# A nanobody against an Algoriphagus VOC family protein, one replacement at a time

The target is a VOC family protein from Algoriphagus, and the sequence shown may be one domain of it.

Target sequence: MKKRVTGVGGIFFKVKDPAKTKDWYRKHLGLHTDDYGTTFEYRSSDNPEKKEFLQWSPMKDDTTYFKPSEKDFMINYCVENLEELVEELKKKASLF

The binder is a nanobody, a single antibody domain that usually meets its target through three loops: CDR1, CDR2 and CDR3.

Starting binder sequence: QVQLQESGGGLVQAGGSLRLSCAASGRAFSLLDIGWFRQAPGKEREFVTAILAFSGSTNYADSVKGRFTISRDNAKNTAYLQMNSLKPEDTAVYYCAGGQHGFPFYEIFYDYWGQGTQVTVSS

Co-folded model of the target and the binder:
Amino acid sequence: MKKRVTGVGGIFFKVKDPAKTKDWYRKHLGLHTDDYGTTFEYRSSDNPEKKEFLQWSPMKDDTTYFKPSEKDFMINYCVENLEELVEELKKKASLF
Amino acid sequence: QVQLQESGGGLVQAGGSLRLSCAASGRAFSLLDIGWFRQAPGKEREFVTAILAFSGSTNYADSVKGRFTISRDNAKNTAYLQMNSLKPEDTAVYYCAGGQHGFPFYEIFYDYWGQGTQVTVSS
């Protein structure tokens, strides 16, 4: 399998006050946000005709979105051929 | 190549309950965020609820919070939407969707969609 991950689908990070953080980005970097954050549209060089989307969201410190991880951020990846990836990961898990 | 199929729709009187099912083909179901969206006649499709694949976190639109419950059974490759205290305003076609972005609120983050099942709530 040549391609598994095709892009970044989301970047999520814990902050004390999501509204204040979004306001800081709006005021100082010109980043427009809605209630959840910002959706960036992009195109990969390998397939520039296809729109891809990345969600950027500051999250409250007590969010459960990151479980079981205890890290202060989460990166979600987009995957081509999800069924094939599942099969490959099952094979690798059985070796460990 | 996940395929999703909704079932369980129908006609119910206000105050009643329905349970919708979303059955998935393939072996990737456990890796998908599962969302429910609905579209009433003449309106845009709107977010109803979702359950995230890894964390199991659930999210509900304000209009259904406390009345609807999403759940999933990965062993059966099926997600469920329990709808209680139904109102005429809940009348819509309900769609099940699957995605991998970890962000459940917008349709653009879902790659797989069912054909929809009609729910009609009569007064």

Residues are numbered sequentially along each chain. Every structure and every binding effect described here is calculated; none has been measured at the bench.

How does the starting design sit? The model does not settle on a placement it can trust, so we cannot say which binder residue meets which target residue. The starting design is the first incumbent, the version every replacement is compared with until another takes its place.

## 1. L31M

Q: Leu31 lies in the binder's CDR1. Its partners on the target are unknown, because the incumbent has no dependable placement. What happens when this step makes it methionine, another nonpolar side chain but a more flexible one?

A: Predicted binding is essentially unchanged, and the incumbent stays. The placement remains unclear, so no new contact can be read. One plausible reason is that the swap keeps the side chain's nonpolar character.

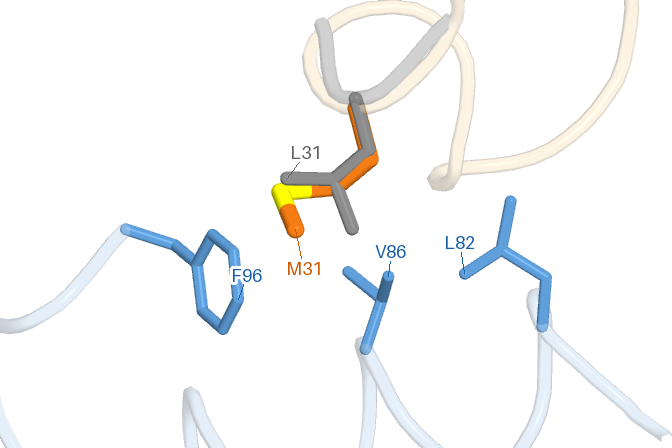
Close-up of L31M, with the old side chain in gray, the new one in orange and target residues Leu82, Val86 and Phe96 in blue. Here and below, any dashes link polar atoms that lie close in one sampled model; some don't hold up in repeat predictions, and the text doesn't count them.

## 2. L32I/S57N

Q: Two replacements arrive together. In CDR1, Leu32 becomes isoleucine, a change of shape only; in CDR2, Ser57 becomes asparagine, a larger polar side chain. Neither old residue has a contact we can trust. What does the pair do?

A: The pair is predicted to leave binding about where it was, and the incumbent stays. Without a reliable placement, the contacts cannot explain the result, and a small gain at one position could hide a small loss at the other.

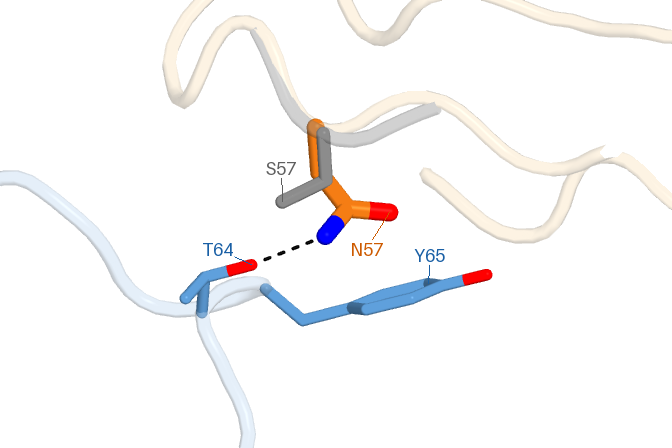
Close-up of S57N, one of this step's two replacements, with target residues Thr64 and Tyr65 drawn.

## 3. Y106L

Q: Tyr106 sits in CDR3, and its role at the interface is still unreadable. Leucine keeps some nonpolar bulk but removes the aromatic ring and the hydroxyl. Does the design tolerate that?

A: Predicted binding is weaker, so tyrosine stays in the incumbent. No contact can be assigned before or after. The loss suggests that nonpolar bulk alone does not suffice at 106, though it does not say which feature of tyrosine is missed.

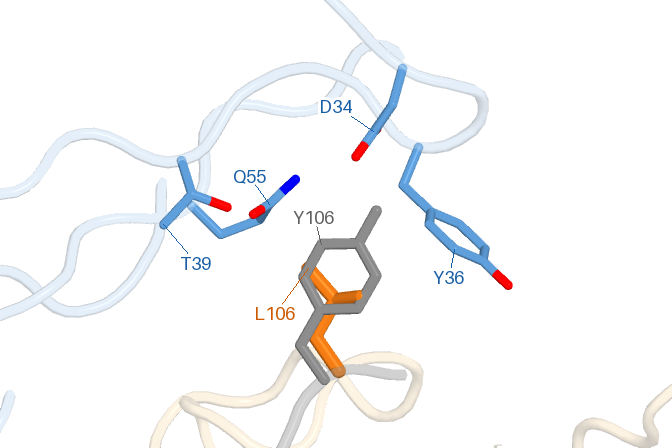
Close-up of Y106L, with target residues Asp34, Tyr36, Thr39 and Gln55 drawn.

## 4. R27E

Q: Arg27, in CDR1, is positively charged, and glutamate is negatively charged. No partner for the arginine can be named yet. How much does reversing the charge matter?

A: Very little: predicted binding stays level, and the incumbent is kept. The placement is still uncertain, but so mild a response to a full charge reversal hints that this position carries little of the predicted binding.

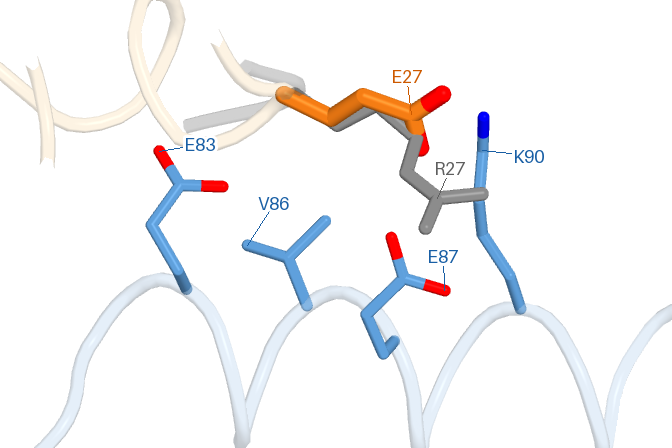
Close-up of R27E, with target residues Glu83, Val86, Glu87 and Lys90 drawn.

## 5. F105G

Q: Phe105 is a large aromatic residue in CDR3, again without a contact we can rely on. Glycine has no side chain beyond a hydrogen. What follows from removing the ring?

A: The replacement is predicted to weaken binding, and the incumbent keeps its phenylalanine. No contacts can be compared, but the likely reason is the loss of a large nonpolar surface.

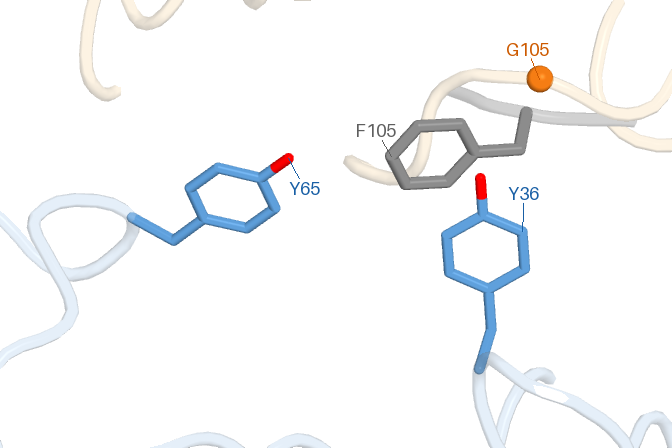
Close-up of F105G, with target residues Tyr36 and Tyr65 drawn.

## 6. L52V/F109L

Q: This step trims two nonpolar residues, Leu52 in CDR2 to valine and Phe109 in CDR3 to leucine. Neither has a readable partner. Can the design spare the bulk?

A: Predicted binding is weaker for the pair, and neither change is carried forward. Both replacements shrink a nonpolar side chain, which may be the cause, but the pair cannot tell us which one does the harm.

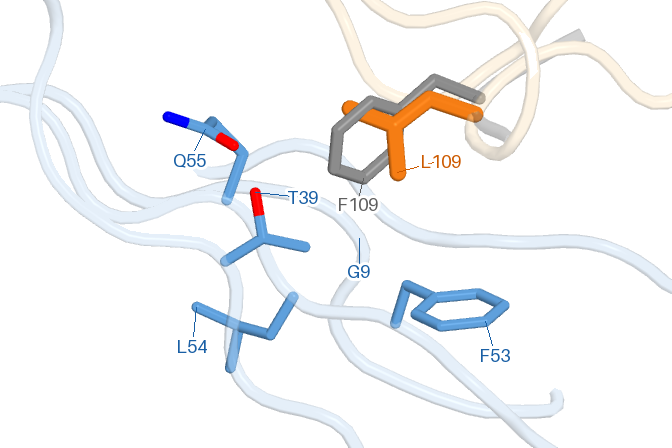
Close-up of F109L, one of this step's two replacements, with target residues Gly9, Thr39, Phe53, Leu54 and Gln55 drawn.

## 7. Y106K

Q: We return to Tyr106 in CDR3, whose contacts in the incumbent remain unknown. Lysine is long and flexible and carries a positive charge. What does it do here?

A: It is predicted to strengthen binding, and Y106K joins the incumbent. A readable placement also appears: the binder's Lys106 forms a salt bridge with the target's Asp34, lies against Tyr36 and hydrogen-bonds to Thr39. The likely reason is the match between lysine's positive charge and aspartate's negative one.

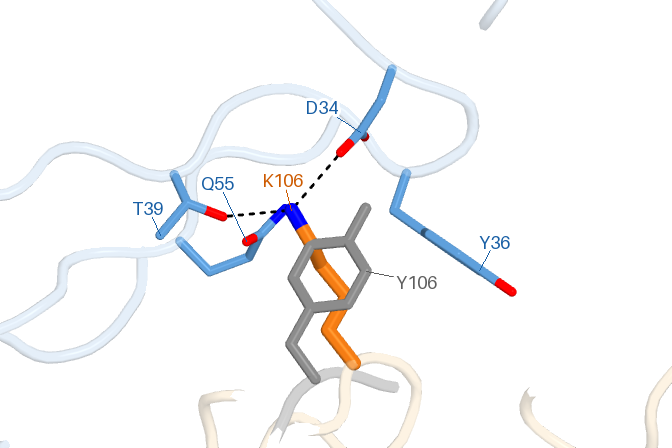
Close-up of Y106K, with target residues Asp34, Tyr36, Thr39 and Gln55 drawn.

## 8. L31I/F105S

Q: Contacts can now be read. The binder's Leu31 rests against Leu82 and Glu83 on a target helix, while Phe105 stacks its bulk against Tyr36. This step makes them isoleucine and serine. What becomes of the interface?

A: Predicted binding is weaker, and the incumbent is unchanged. The dependable placement disappears, so neither new residue has a contact to report. Serine is small and polar where phenylalanine was large and nonpolar, a plausible cause, but the isoleucine may contribute too.

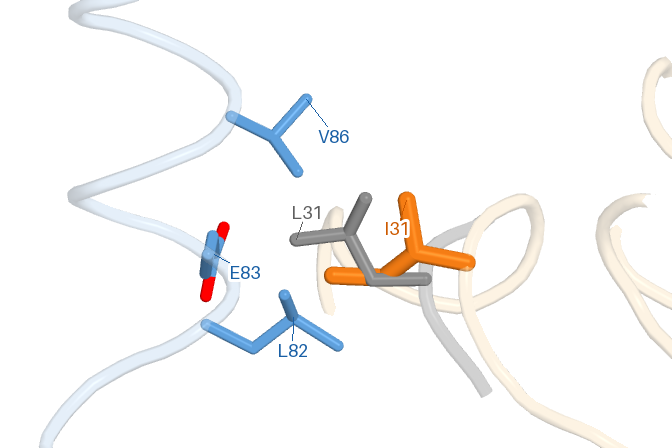
Close-up of L31I, one of this step's two replacements, with target residues Leu82, Glu83 and Val86 drawn.

## 9. F105G

Q: Glycine is tried at 105 again, this time alongside Lys106. The binder's Phe105 presses on the target's Tyr36. What does its removal cost now?

A: A great deal: predicted binding is far weaker, and phenylalanine stays. The reliable placement is lost again. With only this residue altered, the result points to the aromatic side chain itself, whose nonpolar contact with Tyr36 glycine cannot supply.

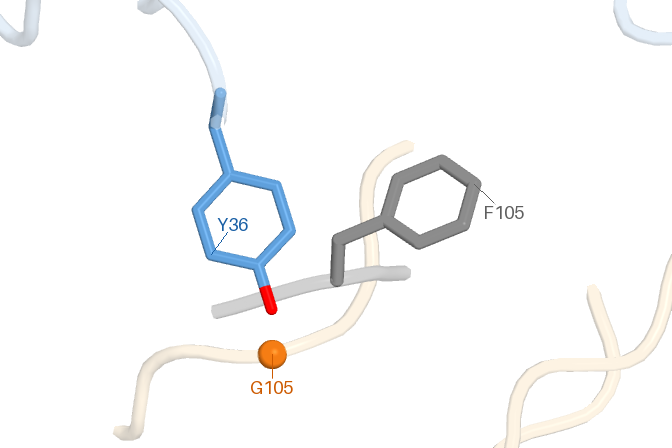
Close-up of F105G in the design carrying Lys106, with target residue Tyr36 drawn.

## 10. S57I

Q: In CDR2, the binder's Ser57 only grazes Thr64 and Tyr65 on the target. Isoleucine is bulkier and nonpolar. Does filling the space help?

A: Predicted binding is about the same, and serine remains in the incumbent. Ile57 leans on the target's Lys67 instead, and the binder's Phe54 gains a contact with Val86. More contact does not bring a better prediction here, perhaps because a charged lysine is a modest partner for a nonpolar side chain.

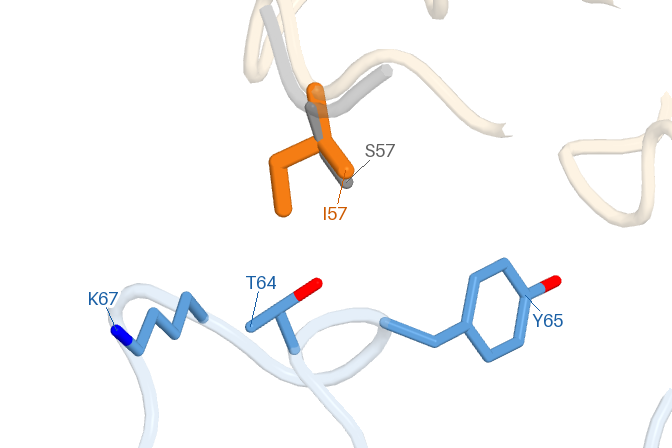
Close-up of S57I, with target residues Thr64, Tyr65 and Lys67 drawn.

## 11. S57Y

Q: The same Ser57, with the same slight touch on Thr64 and Tyr65, now becomes tyrosine, large and aromatic. Is this different from isoleucine?

A: It is: predicted binding is stronger, and S57Y is carried forward. Tyr57 packs firmly against the target's Thr64 and Tyr65. There is a price in CDR3, where Phe103 loses a backbone hydrogen bond to Tyr65 and Pro104 loses its contact with that residue. The broad aromatic surface probably outweighs those losses.

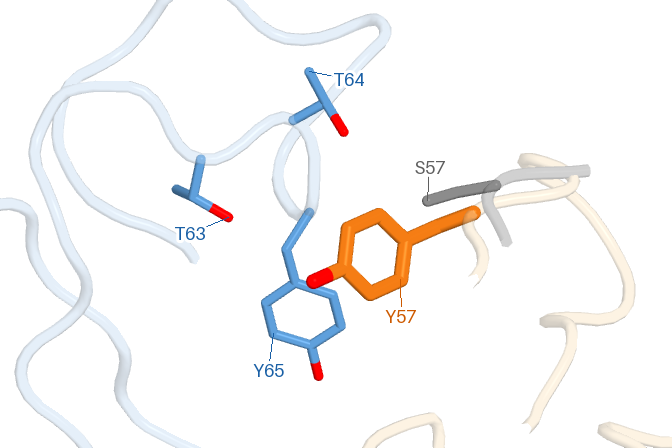
Close-up of S57Y, with target residues Thr63, Thr64 and Tyr65 drawn.

## 12. K106L/F109L

Q: Two CDR3 residues become leucine together. Lys106 holds the salt bridge to the target's Asp34, the hydrogen bond to Thr39 and the packing on Tyr36; Phe109 packs on Phe53 and Gln55. What happens without the charge and the ring?

A: The pair is predicted to weaken binding, and the incumbent stands. Leu106 keeps only Tyr36, while Leu109 still reaches Phe53 and Gln55. The binder also shifts, gaining some CDR1 contacts and losing others, including His101's hydrogen bond to the backbone of Gly9. Losing the charge pairing is a likely factor, but this step cannot separate the two changes.

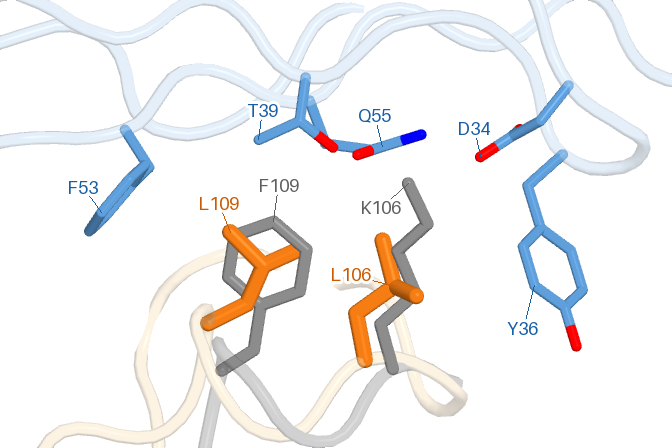
Close-up of K106L/F109L, with target residues Asp34, Tyr36, Thr39, Phe53 and Gln55 drawn.

## 13. A28T/D33N

Q: Both replacements fall in CDR1. Ala28 touches the target's Glu83, and Asp33 has no lasting contact with the target. Threonine adds a hydroxyl; asparagine removes a negative charge. Does either role change?

A: Predicted binding is stronger, and both are carried forward. Yet Thr28 still touches Glu83, and Asn33 still has no steady partner. The differences lie in CDR3: His101 hydrogen-bonds to the backbone of Phe53, Phe105 reaches Tyr65, and Phe109 trades Gln55 for Thr39. The contacts do not show how the replacements cause this, or which deserves the credit.

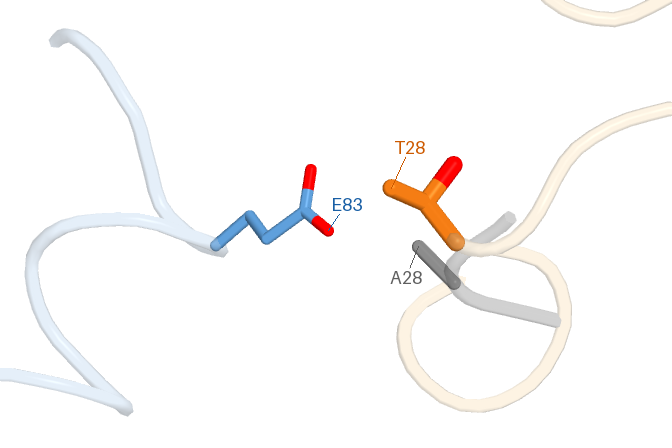
Close-up of A28T, one of this step's two replacements, with target residue Glu83 drawn.

## 14. R27G

Q: The binder's Arg27 now has a visible partner, a salt bridge with the target's Glu83. Glycine removes the whole side chain. How much is that bridge worth?

A: Little, it seems: predicted binding is about the same, and arginine stays in the incumbent. Gly27 has no steady contact with the target. Perhaps this salt bridge contributes little overall, which would also fit the mild response to R27E.

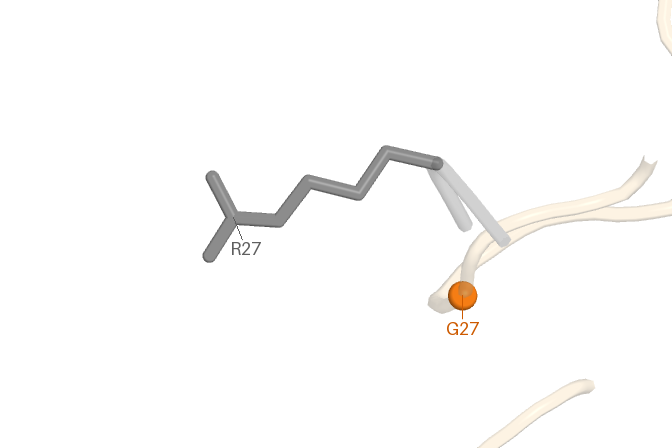
Close-up of R27G, with the old binder laid onto the new pose and no target residue close enough to be drawn.

## 15. K106L

Q: Here Lys106 alone becomes leucine. It still pairs with the target's Asp34, hydrogen-bonds to Thr39 and packs on Tyr36. What does the single replacement reveal?

A: Predicted binding is far weaker, so lysine stays. Leu106 retains the Tyr36 contact but not the polar ones. Elsewhere in CDR3, His101 loses its bond to the backbone of Phe53, Gly102 its backbone hydrogen bond to Asn76, and Phe109 its contact with Thr39. The likely root is the missing positive charge opposite Asp34.

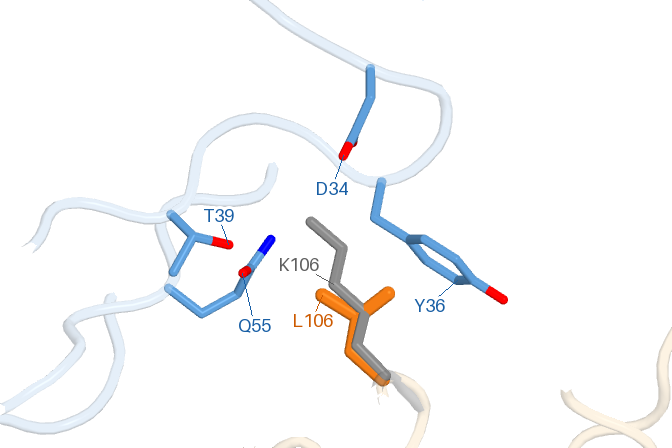
Close-up of K106L, with target residues Asp34, Tyr36, Thr39 and Gln55 drawn.

## 16. F109M

Q: The binder's Phe109 packs on Thr39 and Phe53, in two strands of the target. Methionine is nonpolar too, but flexible rather than aromatic. Is the ring needed?

A: Apparently not: predicted binding is stronger, and F109M enters the incumbent. Met109 keeps Phe53 and gives up Thr39, while Asn59 in CDR2 gains a hydrogen bond to the target's Tyr36. Methionine's flexibility may let it suit this nonpolar spot while the rest of the interface adjusts.

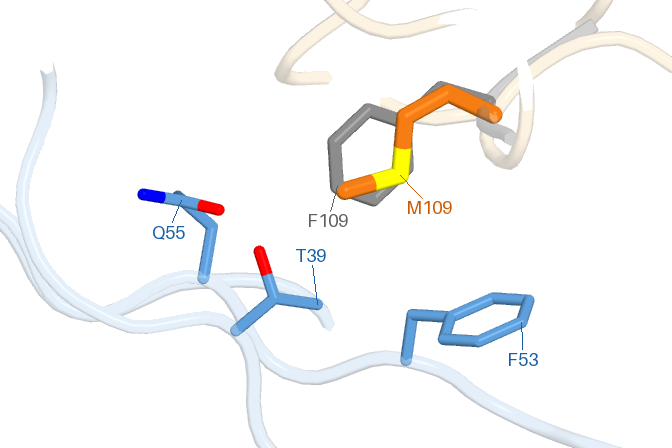
Close-up of F109M, with target residues Thr39, Phe53 and Gln55 drawn.

## 17. Y57F

Q: The binder's Tyr57 packs on Thr64 and Tyr65. Phenylalanine keeps the ring and drops the hydroxyl. Which part matters?

A: Predicted binding holds steady, and tyrosine is retained. Phe57 packs on the same two target residues, though Ile108 loses its contact with Thr39. The ring, rather than the hydroxyl, probably does most of the work.

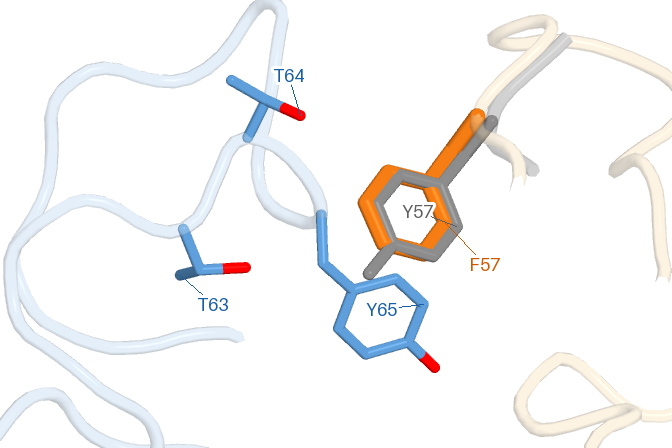
Close-up of Y57F, with target residues Thr63, Thr64 and Tyr65 drawn.

## The design that remains

The best design overall is the one from step 16, carrying A28T, D33N, S57Y, Y106K and F109M. Its predicted binding is far stronger than the starting design's, and its modelled interface earns moderate confidence.

Final binder sequence: QVQLQESGGGLVQAGGSLRLSCAASGRTFSLLNIGWFRQAPGKEREFVTAILAFSGYTNYADSVKGRFTISRDNAKNTAYLQMNSLKPEDTAVYYCAGGQHGFPFKEIMYDYWGQGTQVTVSS

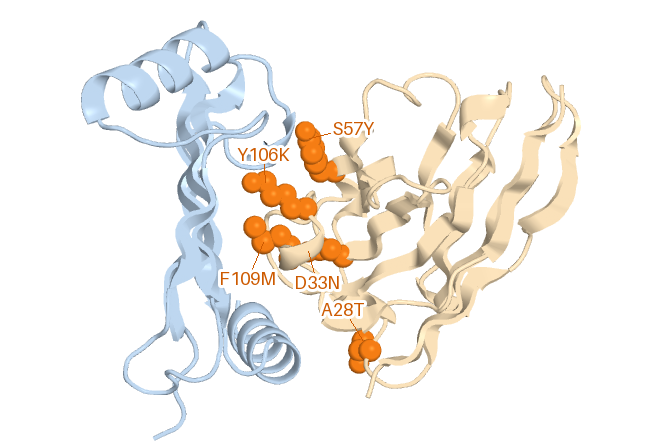
The whole final complex, with the target in pale blue, the binder in pale orange and the side chains that differ from the start as orange spheres.

## What this target wants from a binder

The predictions favor a binder whose CDR3 carries the center of the interface. At 106, they favor a positively charged lysine facing the target's Asp34; leucine loses there every time it is tried. At 105, they favor a large aromatic side chain against Tyr36 and Tyr65. Glycine fails there twice, and serine fares poorly in a pair.

At 57, an aromatic ring suits Thr64 and Tyr65, with or without a hydroxyl; isoleucine brings no gain over serine. At 109, a nonpolar side chain meets Phe53, and methionine is predicted to do better than phenylalanine. Leucine appears there only in losing pairs, so its own effect is unsettled.

CDR1 offers softer lessons. Leu31 rests on Leu82 and Glu83, but its isoleucine variant was tested only beside a damaging type of change at 105. A28T and D33N help as a pair, for reasons the contacts leave open. Arg27 appears dispensable, despite its salt bridge.

What to avoid, then, is giving up the charge at 106 or the aromatic bulk at 105, and assuming that every added contact or salt bridge improves predicted binding.